# Minibinder designs against IrrE N-terminal-like domain-containing protein

The target is IrrE N-terminal-like domain-containing protein.

Target sequence: MDYVAAQERARTAELSLNLTEPVTLMSTHRHLEKLRGNAILIEPMAGPTDKVCGLWFGLDDVDLILHAPAASDVHRQQIILHEFAHMILRHEQEEISPEVARNFFPDLEPGRVVKALKRSDFMDEFEVAAELLADRLAARIRRSQELTAGQPGGFGAIFG

Starting binder: SKKERKILIAYVLALVFSDKFSDEEIKEFQKKFAEVKKNAKKDEKSFKKSYKDIMSDLKSIISR

Computed backbone of the complex, before any changes:
């Protein structure tokens, strides 16, 4: 039941994006920046951990995605697409309390407001939907790559 | 700028994973974070060294 709802949510979200061929990680990135009205910064995490692959943070004027160093470009892409999926699905972020900010940075003027997803397990449906959407986007990027690679000179080769 | 982005990353990670810090780790982080900001205004080598140090601490704390 929950899986069916997550599947439908992912499908509807992908269709609503109206991505233009060819679909790439970069074109998806730029499309989301336009939809959100924010720059989306994608940065590797220095000193990666096995326990944290990707994170998405909302700031006042930007979105920030951090990713662990990945063994391959494909793995890095999947981590980033998973975080994009949370953004597309509009999964709720919570503001980090001002008290926490003051505790860590008492000498700063009130800092940037930081929002992040809860680190709670009760959001299993959200993670399932994000995984499904990321898989759909990855498949679409792969199809676009195959179509582009399969047409190295199309009609020219036939007529020439 | 690249330095500003790195400082922002350290800031955000500390806030989001703040519940994993002990009181002593918070105090040490505050000291090192201030040093990173100071070194950002001094020279590239000092900045990179202090940033690497603070990120190593963050990695250790986050991984627990």
């Amino acid at each position: 039941m929950d899986y069916v709802a997550a599947q439908e949510r992912a499908r509807t979200a992908e269709l609503s994006l109206n991505l233009t061929e060819p679909v790439t990680l970069m074109s998806t990135h730029r499309h989301l920046e336009k939809l959100r009205g924010n720059a989306i910064l994608i940065e590797p995490m220095a000193g990666p951990t096995d326990k944290v692959c990707g994170l998405w943070f909302g700031l006042d004027d930007v979105d920030l995605i951090l990713h662990a160093p990945a063994a391959s470009d494909v793995h890095r892409q999947q981590i980033i697409l998973h975080e994009f999926a949370h953004m597309i699905l509009r999964h709720e972020q919570e503001e980090i309390s001002p008290e926490v900010a003051r505790n860590f940075f008492p000498d700063l003027e009130p800092g940037r407001v930081v929002k992040a997803l809860k680190r709670s397990d009760f959001m299993d449906e959200f993670e399932v939907a994000a995984e499904l959407l990321a898989d759909r986007l990855a498949a679409r990027i792969r199809r676009s790559q195959e179509l582009t690679a399969g047409q190295p000179g199309g009609f020219g080769a036939i007529f020439g | 700028s690249k330095k500003e982005r790195k400082i922002l990353i350290a800031y955000v990670l500390a806030l989001v994973f703040s519940d994993k810090f002990s009181d002593e780790e918070i105090k040490e982080f505050q000291k090192k974070f201030a040093e990173v900001k100071k070194n950002a205004k001094k020279d590239e080598k000092s900045f990179k060294k202090s940033y690497k140090d603070i990120m190593s601490d963050l990695k250790s704390i986050i991984s627990r």

All structures and binding outcomes here are computer predictions, and none has been measured.

Design 1. The swaps L15W and K59L are made in the starting binder. L15, in helix 1, sits among the target's V100, A101, F104, F105 and V114, while K59, in helix 3, rests on target G47 and P48. Predicted binding is about the same, so neither swap is kept. W15 reaches target I96, P98, L108 and R112 and hydrogen-bonds to the S97 backbone, but leaves V100, F104 and F105. L59 trades target P48 for M45. The gains and losses may cancel.

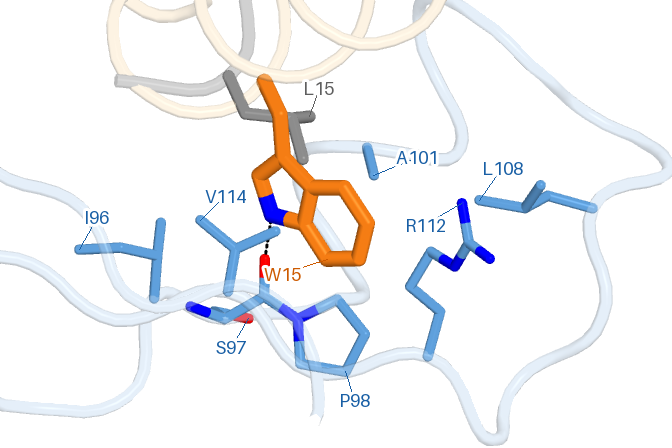
L15W near target I96, S97, P98 and L108, with the old side chain gray, the new one orange and target residues blue. Dashes in these pictures mark polar contacts in a single prediction; the description keeps to bonds found in a majority of the models.

Design 2. A14P in helix 1 and I26V in helix 2 change two residues that lie against the target's F104. This design is predicted to bind far better and becomes the best design so far. Both new residues still meet F104, and V26 adds target N103. Binder L8, L15 and F17 gain target L64, I96 and V52, respectively, while binder Q30 loses F104. Compact side chains may let the helices settle more snugly around that ring, though neither swap can be credited alone.

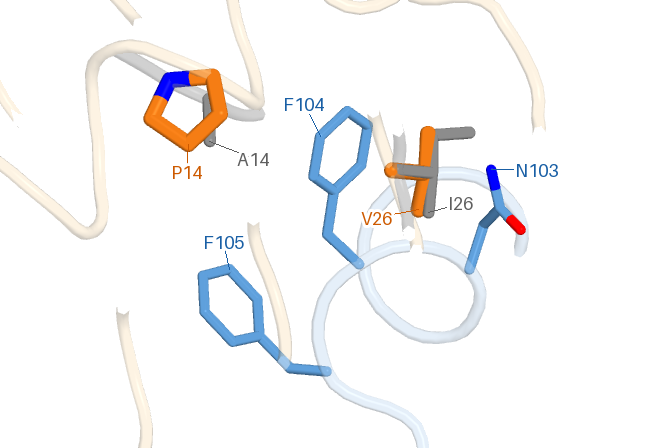
I26V and A14P beside target N103, F104 and F105.

Design 3. The swaps are P14S, L15I, D19E and Q30K. P14 touches target F104, L15 fills the adjoining hydrophobic patch, D19 has no stable partner, and Q30 hydrogen-bonds to the target's N103 backbone. The design is predicted to bind far worse and is dropped. It has no reliable placement on the target. Polar serine and an isoleucine that branches near the backbone may fit poorly around F104.

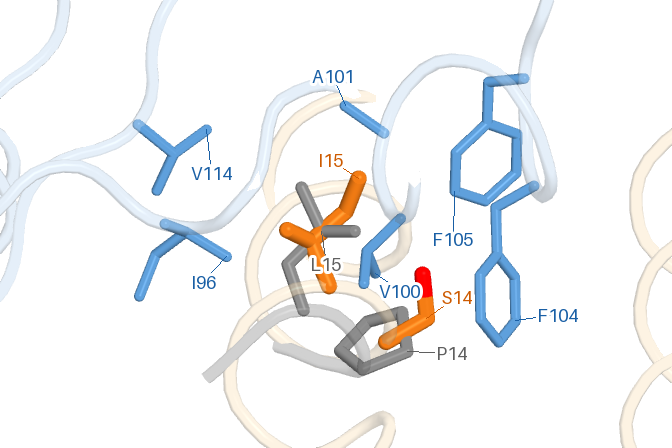
L15I and P14S with target I96, V100, F104 and F105.

Design 4. L13Y and P14F put aromatic rings in helix 1, where L13 contacts target L66 and P14 contacts target F104. Predicted binding is far worse than for design 2, which stays. The new contacts are uncertain, but the larger side chains could crowd the face of the helix that lies on the target.

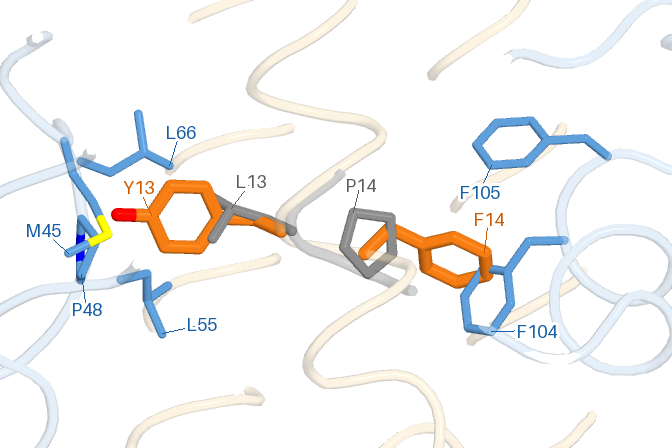
L13Y and P14F overlaid on the earlier pose, near target L55, L66 and F104.

Design 5. This design combines P14Y, S18Y, V26K and K59F. The first three positions surround the target's F104, and K59 lies on target G47 and P48. It is predicted to bind far worse and is set aside. No dependable bound structure emerges. Two tyrosines and a charged lysine plausibly leave F104 without a close-fitting nonpolar pocket.

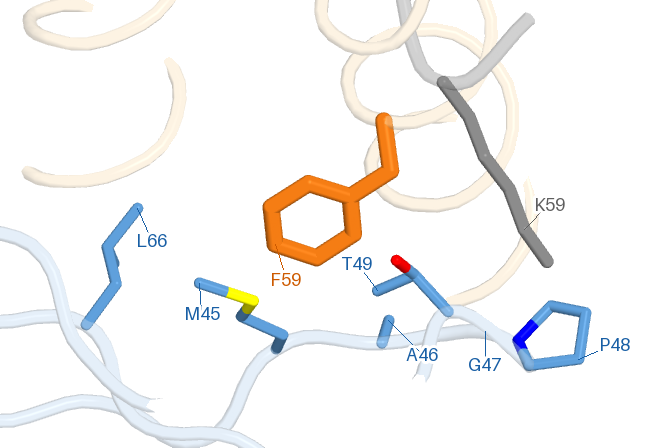
K59F beside target M45, A46, G47 and P48.

Design 6. R5P, L13I, F17G and Q30M come together. R5 forms a salt bridge with target E43, L13 meets target L66, F17 covers target V52 and L55, and Q30 bonds to the target's N103 backbone. The result is predicted to bind far worse, so nothing carries forward. Its position on the target is unresolved. Removing a charge, a ring and a hydrogen-bonding amide could each hurt, and glycine may loosen helix 1.

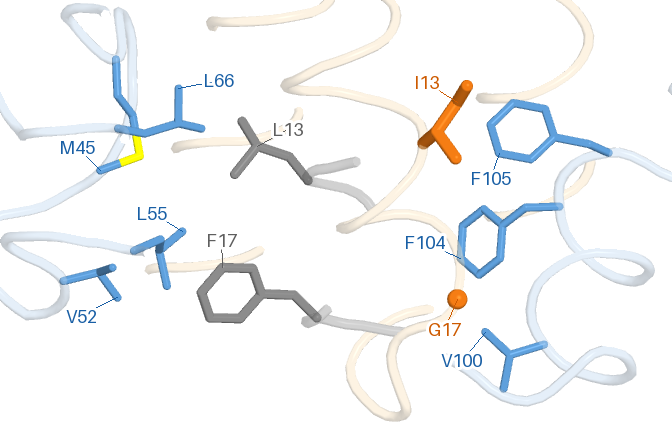
L13I and F17G overlaid on the earlier pose, near target V52, L55 and L66.

Design 7. Y11E and F33M replace two aromatic residues that touch the target's F105. Y11 also contacts target L108 and V114 and hydrogen-bonds to the R112 backbone. The pair is predicted to bind far worse and is discarded. The modelled complex is unreliable, but placing a glutamate's charge against a hydrophobic surface is a likely cost.

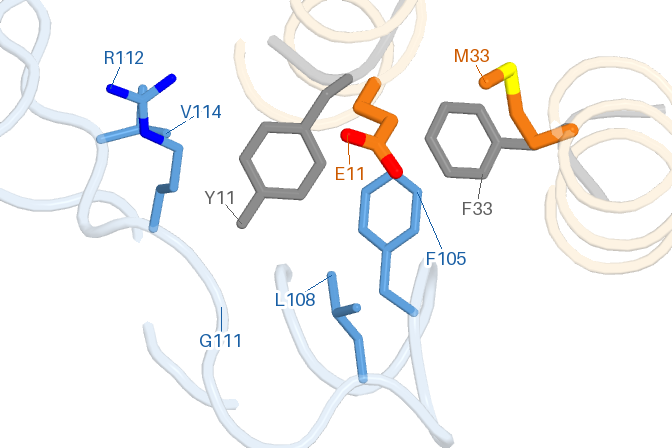
Y11E and F33M overlaid on the earlier pose, near target F105, L108 and R112.

Design 8. The swaps are R5M and V26F. R5 pairs with target E43, and V26 sits against target N103 and F104. Predicted binding is far worse, and design 2 remains the best design so far. No new contacts can be assigned with confidence. Methionine cannot form the salt bridge and phenylalanine may be too large beside F104, so either could be responsible.

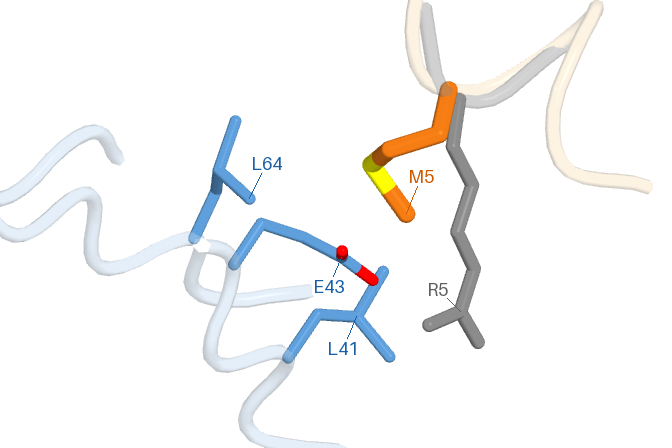
R5M overlaid on the earlier pose, near target L41, E43 and L64.

Design 9. S18A, F33Y, N39D and E44D are made together. S18 touches target F104 and F33 touches target F105, while binder N39 and E44 make no consistent contact. The design is predicted to bind better, and all four swaps pass into the best design so far. A18 and Y33 keep the same partners, the aspartates stay off the interface, and binder L13 eases away from target L66. Alanine favors helices and may suit F104 better than serine does, but the contacts do not explain the gain.

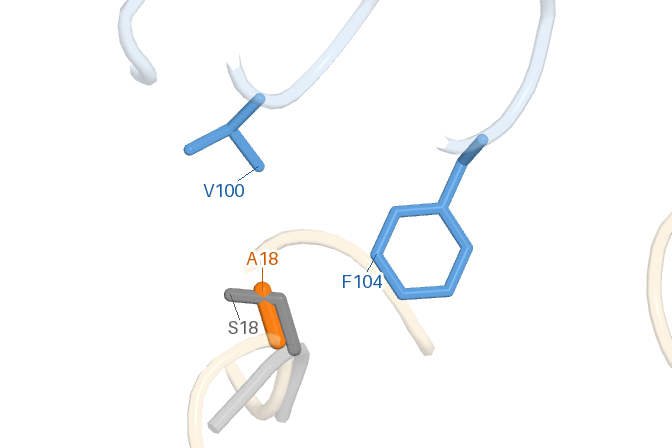
S18A beside target V100 and F104.

Design 10. This design carries I9N, L13V, K20E and V26E. I9 lies on target E43 and L66, and L13 grazes target L55, F57 and L66. K20 is near the like-charged target R119, and V26 meets target N103 and F104. It is predicted to bind far worse than design 9 and is dropped. How it would sit is unclear. Polar groups at hydrophobic positions 9 and 26 probably outweigh any relief of repulsion at position 20.

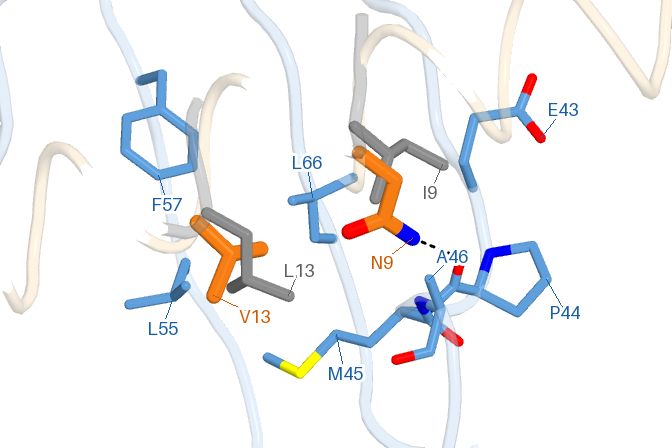
I9N and L13V with target E43, L55, F57 and L66.

Design 11. The swaps are L8F, I9S, Q30E and S63F. L8 and I9 rest on target strand residues L64 and L66, Q30 meets target N103 and P106, and S63 brushes target T49. Binding is predicted to be far worse, and none is kept. There is no trustworthy bound arrangement. As in design 10, position 9 turns polar, which may leave L66 poorly covered.

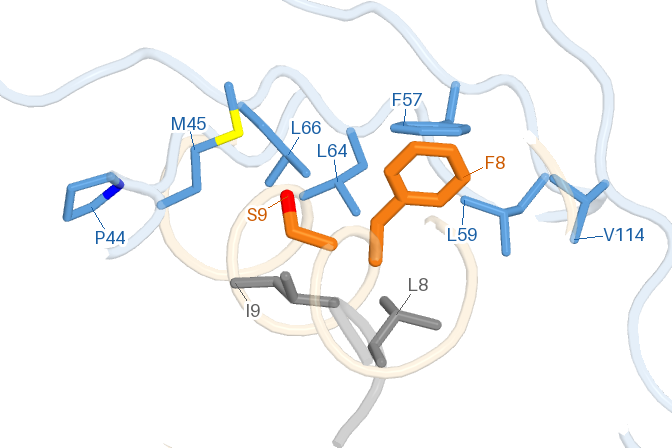
L8F and I9S overlaid on the earlier pose, near target F57, L64 and L66.

Design 12. R5Y, A10F, Y11W and L13F all fall in helix 1. R5 pairs with target E43 and Y11 lies across target F105, L108 and V114. A10 only skims target F105, as L13 does the target's strands. The design is predicted to bind far worse and is left behind. Its contacts cannot be read reliably, but the salt bridge is no longer possible, and so much bulk may keep the helix from seating.

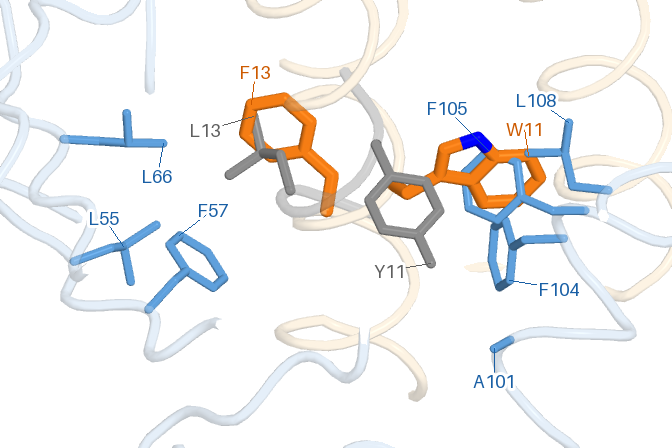
Y11W and L13F overlaid on the earlier pose, near target F57, L66, F105 and L108.

Design 13. A18P, S22T, Q30K and M55Q are combined. A18 touches target F104, Q30 bonds to the target's N103 backbone, M55 lightly meets target A46, and S22, in a binder loop, has no regular partner. Predicted binding is far worse, so design 9 stands. No convincing placement is found. Proline may distort the helix at position 18 even though it is accepted at 14, and losing the glutamine may also matter.

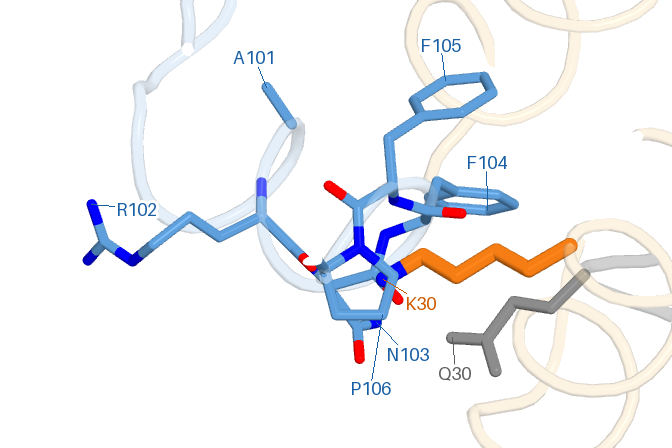
Q30K overlaid on the earlier pose, near target N103, F104 and P106.

Design 14. The swaps are L8A, L15Y, D19M and K59R. L8 contacts target L64, and L15 sits among target I96, V100, F104, F105 and V114. D19 now forms a salt bridge with target R119, and K59 rests on target G47 and P48. This design is predicted to bind far worse and is not retained. Its bound geometry is uncertain. Since design 1 tolerates tryptophan at position 15, size alone is a weak explanation. A buried hydroxyl, a shortened residue 8 or the lost charge pair could contribute.

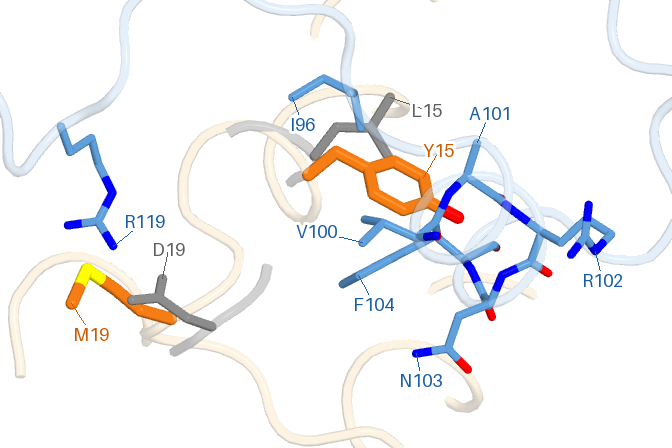
L15Y and D19M overlaid on the earlier pose, near target I96, V100, F104 and R119.

Design 15. Q30K and Y33F alter helix 2. Q30 hydrogen-bonds to the target's N103 backbone and touches P106, while Y33 lies on target F105. The pair is predicted to bind far worse, and neither stays. K30 contacts target F104 without the hydrogen bond, F33 keeps F105, and binder I62 loses target T49. The missing bond is the likelier cause, because design 2 does well with F33, but the swaps are not tested separately.

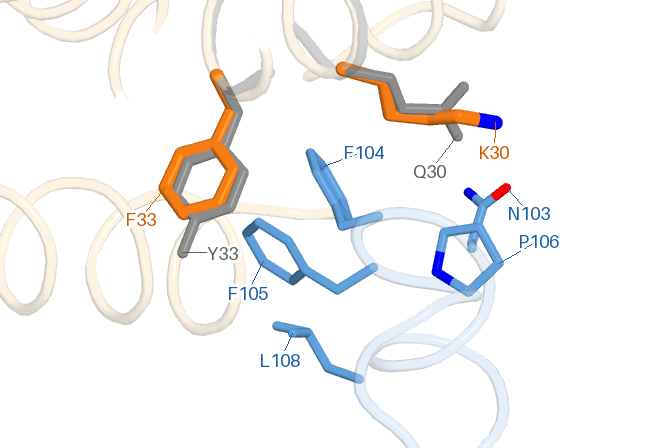
Q30K and Y33F with target N103, F104, F105 and P106.

Design 16. F21M changes a binder loop residue that touches target F104, and K59F changes one lying on target G47 and P48. The design is predicted to bind worse, so the best design so far is unchanged. M21 still meets F104, F59 shifts to target M45, A46 and G47, and binder I62 loses target T49. Flexible methionine may enclose F104 less well than a ring, or helix 3 may sit less favorably.

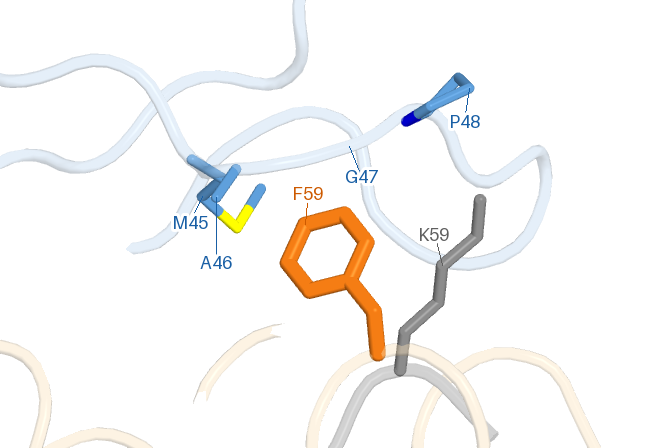
K59F next to target M45, A46, G47 and P48.

Design 17. The swaps are A10G, F29E, Y33E and I62V. A10 just reaches target F105, F29 covers target F104 and F105, Y33 also meets F105, and I62 touches target T49. It is predicted to bind far worse and is dropped. No clear bound position results. Two glutamates facing the target's phenylalanines probably break up the aromatic cluster.

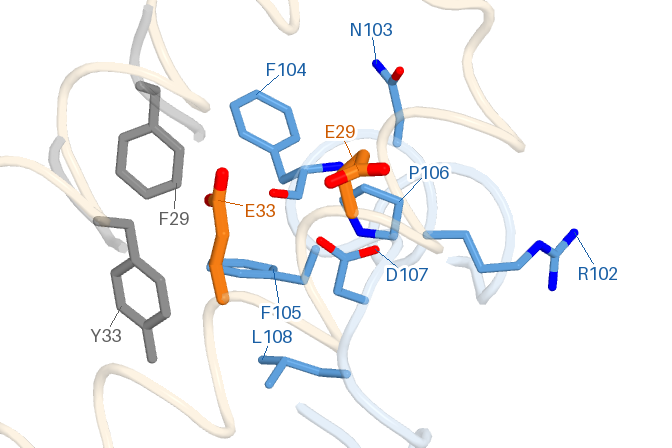
F29E and Y33E overlaid on the earlier pose, near target F104, F105 and P106.

The best design overall is design 9, which carries A14P, S18A, I26V, F33Y, N39D and E44D. It is predicted to bind far better than the starting binder, with a confidently modelled interface.

Final binder: SKKERKILIAYVLPLVFADKFSDEEVKEFQKKYAEVKKDAKKDDKSFKKSYKDIMSDLKSIISR

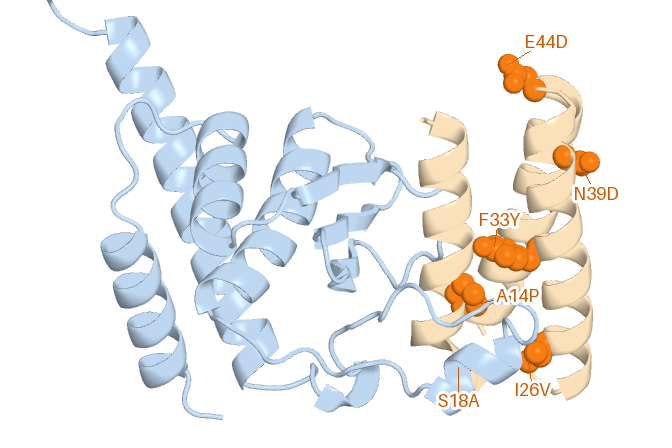
The whole final complex, with the target pale blue, the binder pale orange and side chains that differ from the start as orange spheres.

The predictions favor a binder that wraps the target's loop residues F104 and F105. Compact, nonpolar P14, A18 and V26 surround F104, the rings of binder Y11, F21, F29 and Y33 cover the pair, and binder L15 fills the neighboring hydrophobic patch. Along helix 1, hydrophobic L8, I9, V12, V16 and F17 lie on the target's strand residues L55, F57, L64 and L66. At the edges, the favored groups are a positive R5 for target E43, a negative D19 for target R119, and the Q30 amide for the target's N103 backbone.

The predictions disfavor aromatic bulk at binder positions 13, 14 and 26, polar residues at 9, charges at 11, 26, 29 and 33, and the loss of R5 or Q30. Every design changes several residues at once, so these preferences for single positions remain inferences.